Engineer: The target is a SPOR domain-containing protein from Microbulbifer, with this sequence: MMADDEPEWQRIMVRGSLNTPDPVLQEVQRLEELGKVKDVVILESYPLQIWFSSDFETAQKLKSLSNKYSSSR

The starting minibinder is: SNLSEYELQDIIGEVILIILEELGYFDLEEGEEVYTIITASDIRAKLREVYPEVYEQNGESIHDYRVRIRRR

Structure prediction before any mutation:
């Protein structure tokens, strides 16, 4: 069994929700505290554009969360 | 052909991240939070350097971005 390499950090953008407090932003901040997300940059648009670095698994979870709150009518 | 709005935002975000790194915004002390504005002029200049075709097709539509950065 090959030893795992360290996860490759990828730059990801997810959009925030339209809610206040914003559950997408809250989850990004929680994961940052746990070390699963780093280099958080927030572009203050409506909804927010939340840029961060994470591994693929974390990014997919955050994308799924963001899509849950997406409101493309 | 033109980029979608989301594809353009992705590219502009990458460019903004490059600018922030060059300015040292990722060397902040732990817990420090900074608000700044990255101007359209700076974004266009960096976009021209890194993605010249995108600059040529979309450079006039670029605006200032208000940005919040927190080091953890």
């Amino acid at each position: 069994m090959m030893a795992d390499d360290e996860p490759e950090w990828q730059r990801i953008m997810v959009r925030g929700s339209l809610n206040t407090p914003d559950p997408v932003l809250q989850e990004v901040q929680r994961l940052e505290e746990l070390g699963k997300v780093k280099d958080v940059v927030i572009l203050e648009s409506y909804p927010l554009q939340i840029w961060f670095s994470s591994d693929f698994e974390t990014a997919q979870k955050l994308k799924s969360l963001s899509n849950k709150y997406s409101s493309s009518r | 052909s033109n980029l979608s709005e989301y594809e353009l935002q992705d590219i502009i975000g990458e460019v903004i991240l490059i600018i922030l790194e060059e300015l040292g915004y990722f060397d902040l002390e732990e817990g420090e939070e900074v608000y700044t504005i990255i101007t359209a002029s700076d974004i266009r200049a960096k976009l021209r350097e890194v993605y010249p075709e995108v600059y040529e097709q979309n450079g006039e539509s670029i605006h200032d971005y208000r940005v919040r950065i927190r080091r953890r």

Analyst: All the structures and binding outcomes we discuss are computed predictions, not measurements.

Engineer: Gain, loss or no change from L17→E + L20→F + Y65→H in the binder?

Analyst: A predicted loss. L17, in the binder's first helix, lies against target R11, V41 and W51. Glutamate forms a salt bridge with R11 and still meets W51, but gives up V41. F20 keeps the leucine's contact with target V41, while H65 only grazes target L43. Binder Q9 trades a hydrogen bond to target R15 for a backbone one to Q49, and binder E14 leaves W51. The new charge pair may not repay the lost hydrophobic packing. The starting design remains the current lead.

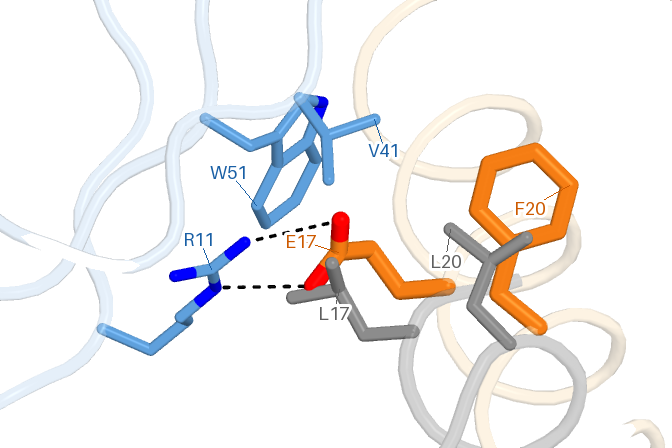
L17→E and L20→F beside target R11, V41 and W51, with old side chains gray, new ones orange and target residues blue. Each close-up shows one of several predicted models, with close polar atoms joined by dashes; the text counts only contacts that most of the models share.

Engineer: Does G13→P + Y65→W + R66→Y strengthen how the binder holds onto the target?

Analyst: No, predicted binding gets far weaker. In the current lead, G13 sits in the first helix close to target L43 and W51. On the second strand, Y65 rests on target L43 and R66 pairs its backbone with target E44. The candidate cannot be placed reliably, so its contacts are unknown. Proline could disrupt the helix, though these mutations cannot be judged separately.

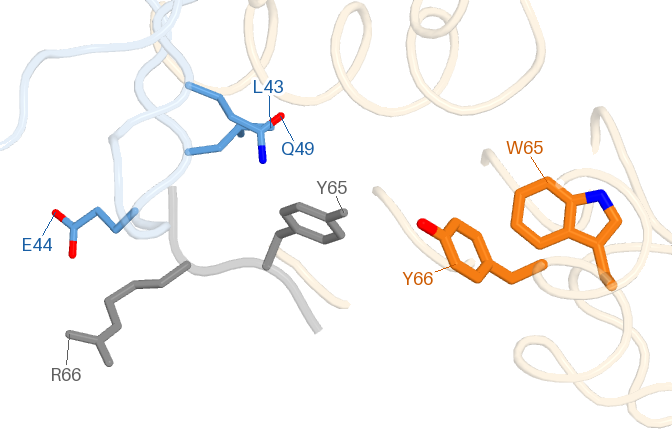
R66→Y and Y65→W, laid onto the earlier design's pose, near target L43, E44 and Q49.

Engineer: Would the binder bind better or worse after V67→M?

Analyst: Worse, the prediction says. Both valine and methionine meet target L43 from the second strand. Binder R68 gains a salt bridge with target E44, while binder E14 loses its contact with target W51. Valine's branched side chain favors strands, so it may support this segment better than flexible methionine.

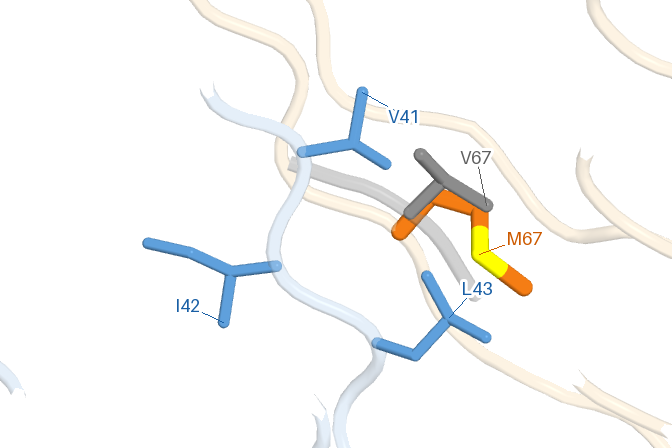
V67→M with target V41, I42 and L43.

Engineer: Does L17→M compromise recognition of the target?

Analyst: No, predicted recognition improves, and this candidate becomes the current lead. Methionine touches the same target residues as leucine, R11, V41 and W51, while binder Q9 loses its hydrogen bond to target R15. Those contacts don't explain the gain. Perhaps an unbranched hydrophobic chain settles more comfortably into this patch.

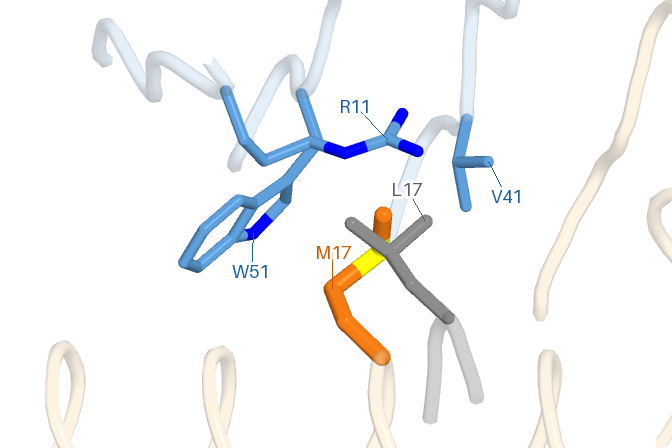
L17→M with target R11, V41 and W51.

Engineer: Would R71→K strengthen how the binder grips the target?

Analyst: No, modelled binding stays roughly where it was. R71, in the binder's tail, has no lasting target contact in this design, and lysine only brushes target D39. The swap keeps the positive charge, which may be why it matters little here. The current lead keeps R71.

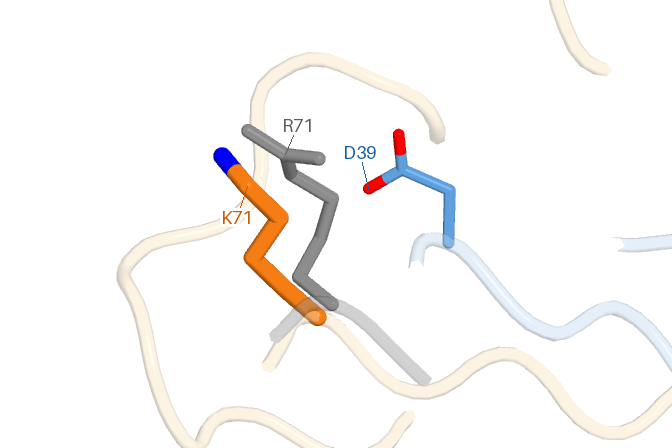
R71→K near target D39.

Engineer: Gain, loss or no change from Q9→N + E29→P + Y65→W?

Analyst: A predicted gain, and all three mutations carry forward. In the current lead, Y65 only skims target L43 and S45, whereas tryptophan lies against both and reaches target Q49. N9 preserves the first helix's backbone hydrogen bond to Q49, and loop position 29 has no steady target contact either way. The broader ring is a plausible cause, since it covers more surface, but it isn't tested alone.

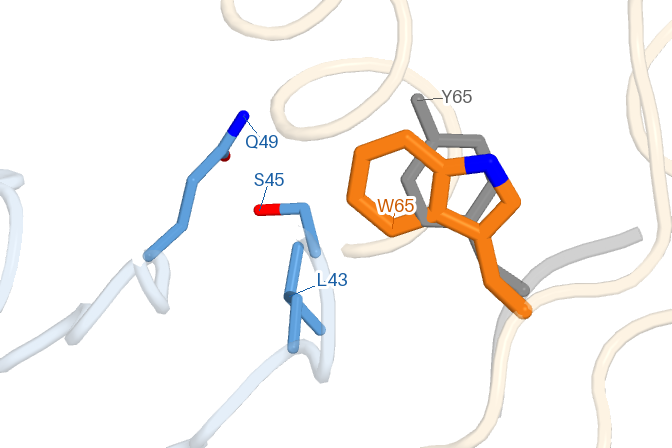
Y65→W with target L43, S45 and Q49.

Engineer: Does D10→Q + R72→Q strengthen the binder's hold?

Analyst: Yes, it strengthens predicted binding, giving a new current lead. In the first helix, position 10 exchanges a salt bridge with target R15 for packing against target M13, and binder Y6 gains a hydrogen bond to R15. At the binder's end, Q72 lightly touches target E32 and D39, as arginine does, and also K38. The new helix contacts may offset the lost charge pair, but either mutation could be responsible.

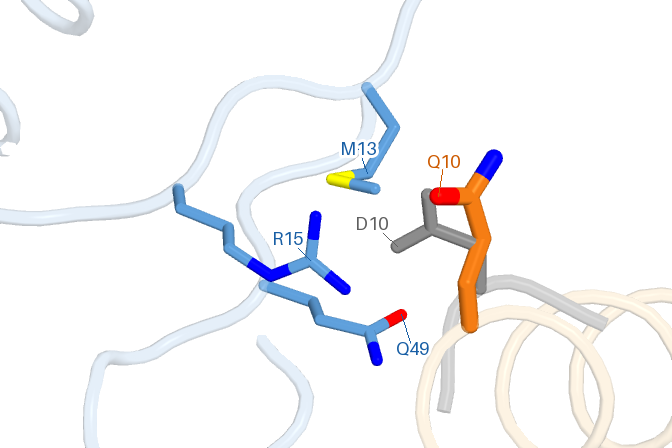
D10→Q with target M13, R15 and Q49.

Engineer: Would binding be better or worse after T36→V?

Analyst: Neither, it is expected to be similar. Position 36 is on the binder's first strand, where neither residue makes sustained contact with the target. Replacing a hydroxyl with a methyl group there seems to matter little, and T36 stays.

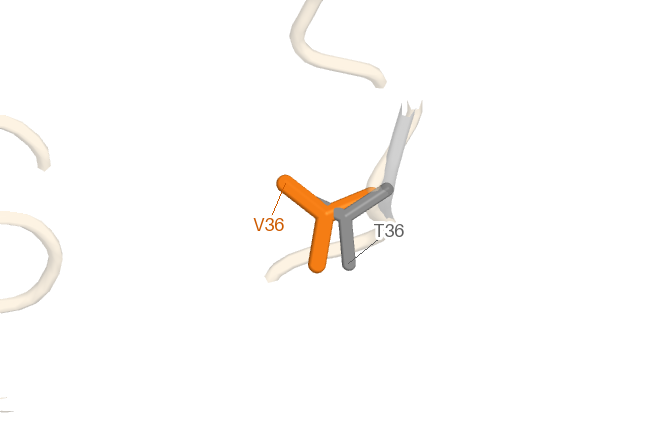
T36→V, with no target residue close enough to be drawn.

Engineer: Does V67→E + R68→K + I69→F compromise recognition?

Analyst: Yes, predicted recognition is severely compromised, and no dependable bound arrangement emerges. In the current lead's second strand, V67 and I69 rest on target L43 and V41. Between them, R68 pairs its backbone with target I42 and forms a salt bridge with target E44. A charge beside L43 and a bulky ring beside V41 could spoil that close fit, though this is inferred from the old contacts alone.

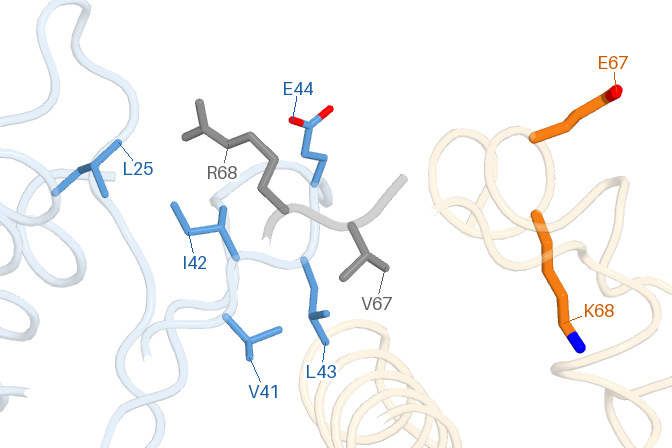
R68→K and V67→E, laid onto the earlier design's pose, with target L25, V41, I42, L43 and E44.

Engineer: Would E56→R + R71→K strengthen the grip?

Analyst: No, it greatly weakens the predicted grip, leaving the binder's placement uncertain. E56, in the third helix, has no steady target contact, while R71 now forms a salt bridge with target D39. R71→K alone makes little difference in an earlier lead that lacks this bridge. Either the arginine matters more now or the charge reversal at 56 acts indirectly; the contacts don't settle it.

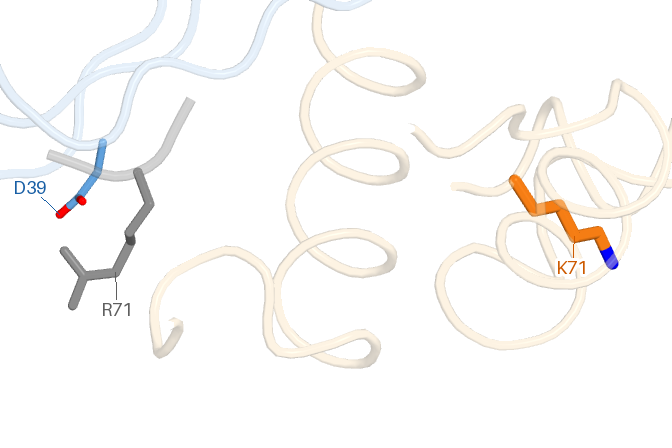
R71→K, laid onto the earlier design's pose, near target D39.

Engineer: Gain, loss or no change from E14→D + L20→F + I69→E?

Analyst: A large predicted loss, with no trustworthy complex to inspect. In the current lead, E14 lies against target W51, L20 grazes target V41, and I69 packs against that same valine. Glutamate at 69 would put a charge on a hydrophobic surface, which is usually costly. Shortening residue 14 or enlarging residue 20 may contribute too.

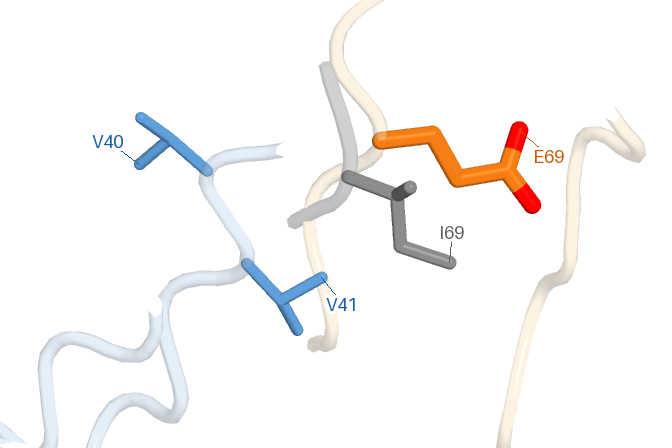
I69→E with target V40 and V41.

Engineer: Would the binder do better or worse with Q10→D + W65→Y?

Analyst: Far worse, by the prediction. Both mutations restore starting residues. D10 regains its salt bridge with target R15 in place of contact with M13, and binder Y6 loses a hydrogen bond to R15. Tyrosine only skims target L43 and S45, which tryptophan covers well. That fits a preference for the larger ring, although the two effects aren't separated. The current lead is unchanged.

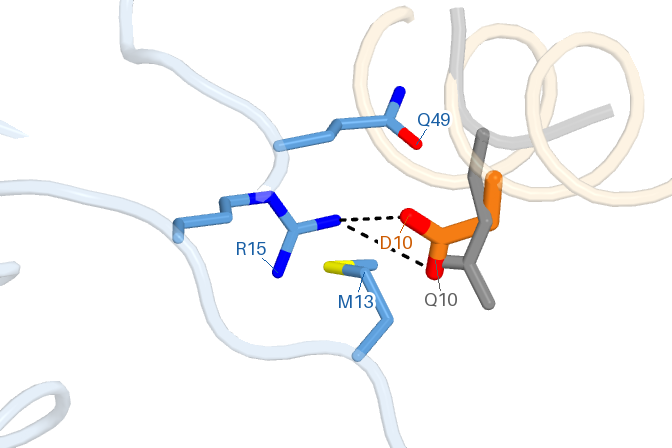
Q10→D with target M13, R15 and Q49.

Engineer: Does I16→L + R66→E + R70→K compromise recognition of the target?

Analyst: Yes, modelled recognition suffers, so none is kept. L16 still meets target L43 from the first helix, and binder M17 now touches it too. E66 keeps its backbone pairing with target E44, but loses the salt bridge and brings like charges together. In the tail, K70 keeps the backbone bond to target V40 but loses arginine's packing and salt bridge with target E32. With the backbone bonds intact, the missing charge pairs are a likely explanation.

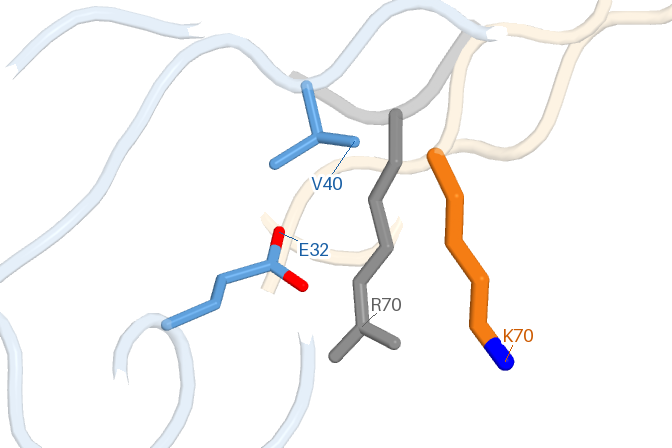
R70→K with target E32 and V40.

Engineer: Does Q57→E strengthen how the binder holds on?

Analyst: No, computed binding is about the same. Neither residue at this third-helix position keeps in contact with the target. Binder Q72 picks up a hydrogen bond to target E32 without evident benefit, and the current lead retains Q57.

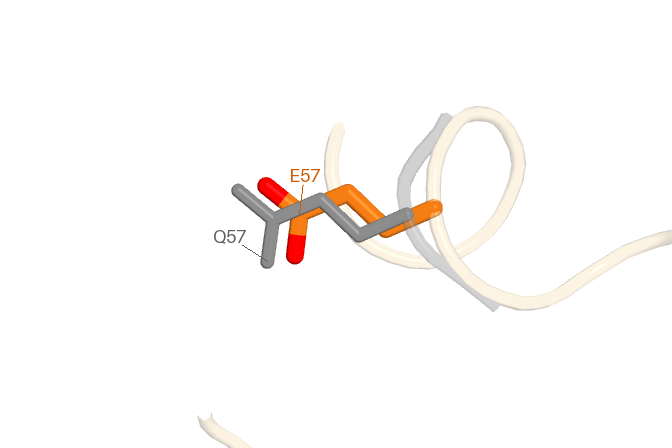
Q57→E, with no target residue near enough to appear.

Engineer: Would Y6→L + Q10→D + E30→P tighten the binder's grip?

Analyst: Yes, it strengthens predicted binding, and this candidate becomes the current lead. L6, in the first helix, still lies against target R15 but drops tyrosine's hydrogen bonds to it. D10 leaves target M13 for a salt bridge with R15. Loop position 30 has no steady target contact before or after, and binder R70 adds packing against target V40.

Q10→D thus appears in both a predicted loss and a predicted gain, so its surroundings seem to matter. Here W65 is retained, leucine may suit an arginine paired with aspartate, and proline may stiffen the loop. None can take sole credit.

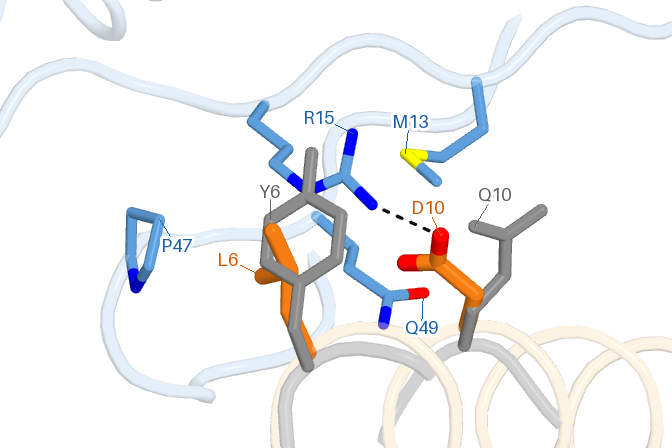
Q10→D and Y6→L with target M13, R15, P47 and Q49.

Engineer: Gain, loss or no change from G13→E + R66→Q + R68→K?

Analyst: A large predicted loss, and the binder shifts on the target. G13 sits close to target L43, Q49 and W51, whereas E13 bonds with target R15 and Q49. The strand slips by two residues: Q66 lets go, K68 leaves target I42 to pair with E44, and binder R70 takes over I42. Despite new salt bridges to E44 and binder F26 reaching target W51, the helix loses its contacts through L6, N9 and I16. Glycine may allow a close approach that a larger residue prevents, though the strand mutations could also drive the shift.

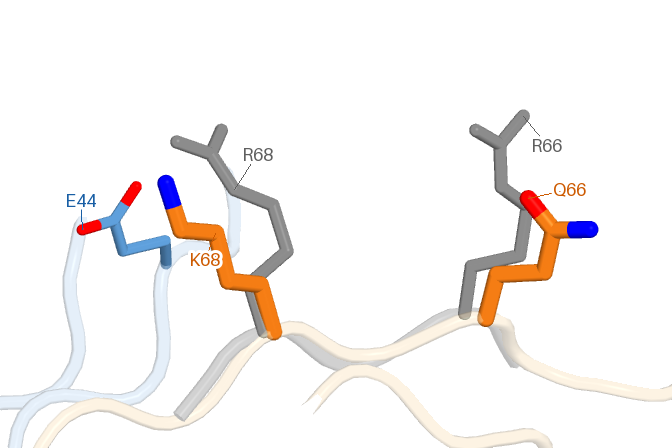
R68→K and R66→Q near target E44, with the old binder laid onto the new pose.

Engineer: Does E14→M + R66→Y + R70→K strengthen the hold on the target?

Analyst: No, predicted binding gets much weaker, and the candidate has no reliable docked position. In the current lead, E14 only brushes target W51, but R66 and R70 form salt bridges with target E44 and E32. Tyrosine cannot supply the first, and lysine misses the second in an earlier candidate. Both ends of the paired segment may loosen, while the role of M14 is unclear.

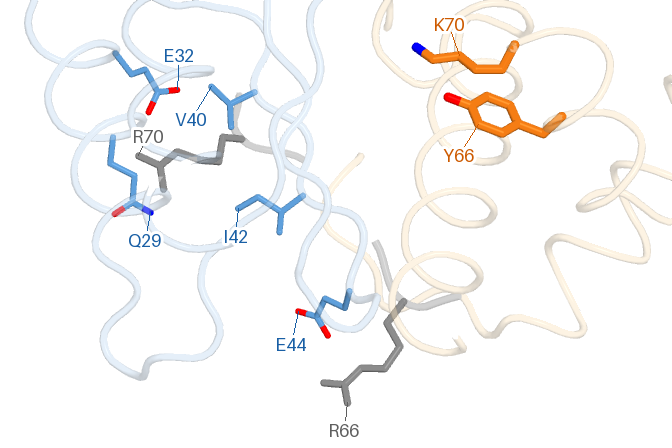
R70→K and R66→Y, laid onto the earlier design's pose, with target Q29, E32, V40, I42 and E44.

Engineer: Would the binder bind better or worse after D10→Y + R66→N + R70→Y?

Analyst: Worse, going by the prediction. Y10 lies against target M13 and W51 but gives up the salt bridge with R15. N66 and Y70 keep their backbone bonds to target E44 and V40, yet lose the salt bridges with E44 and E32, along with contact to target Q29. Binder L6 gains a backbone hydrogen bond to R15, and binder R71 a salt bridge with target D39. These additions apparently don't make up for the lost charge pairs, and the current lead stands.

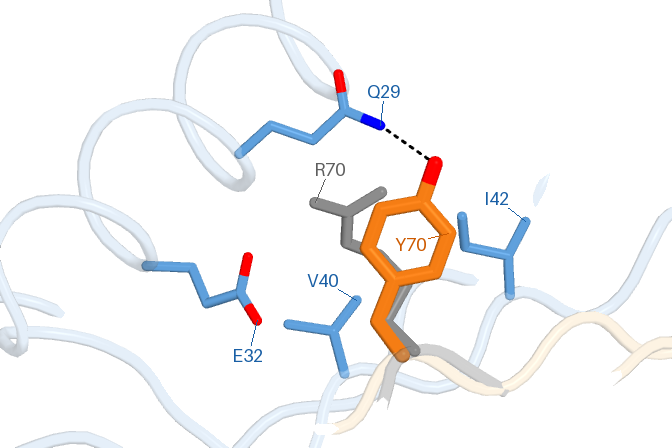
R70→Y with target Q29, E32, V40 and I42.

Engineer: Does W65→Y + R66→W + R70→M compromise recognition?

Analyst: Yes, predicted recognition falls sharply, and no credible bound structure is available. The mutations remove the tryptophan covering target L43 and S45 and the arginines paired with target E44 and E32. The new contacts are unknown, but the outcome fits the idea that hydrophobic bulk is a poor substitute for positive charge at 66 and 70.

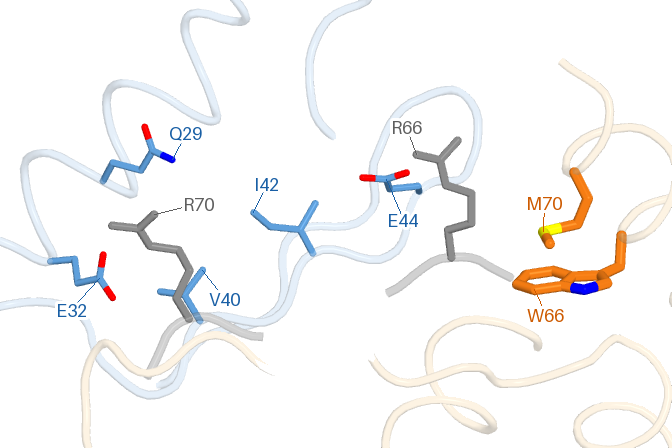
R70→M and R66→W, laid onto the earlier design's pose, with target Q29, E32, V40, I42 and E44.

Engineer: Which design comes out best overall?

Analyst: The current lead, which differs from the start by Y6→L + Q9→N + L17→M + E29→P + E30→P + Y65→W + R72→Q, with position 10 back at aspartate. It is predicted to bind far better than the starting design, and its interface is modelled with confidence.

Its sequence is: SNLSELELNDIIGEVIMIILEELGYFDLPPGEEVYTIITASDIRAKLREVYPEVYEQNGESIHDWRVRIRRQ

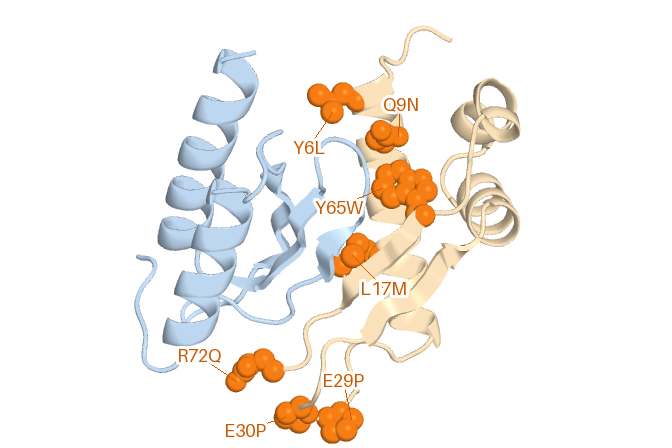
The whole final complex, with the target pale blue, the binder pale orange and side chains that differ from the start as orange spheres.

Engineer: What does this target want from a binder?

Analyst: The predictions favor a segment that runs alongside the target's backbone, with binder 66, 68 and 70 hydrogen-bonded to target E44, I42 and V40. Arginines at 66 and 70 add salt bridges to target E44 and E32. Every candidate replacing either has weaker predicted binding, though always with other mutations present.

They also favor hydrophobic cover for target V41, L43 and W51. Binder I16 and V67 meet L43, F26 and I69 meet V41, and the broad ring of W65 spans L43 and S45. Methionine at 17, against V41 and W51, is the one improvement shown by a single mutation. Earlier in that helix, L6 and D10 engage target R15 through packing and charge, and N9 makes a backbone hydrogen bond to target Q49. Glutamine can also serve at 10, depending on the rest of the design.

The predictions argue against methionine at binder 67 and, less certainly because the mutations come in groups, against acidic residues at 17, 67 or 69, a smaller ring at 65, or replacing glycine at 13. Single mutations away from the interface, at 36 and 57, bring no predicted benefit.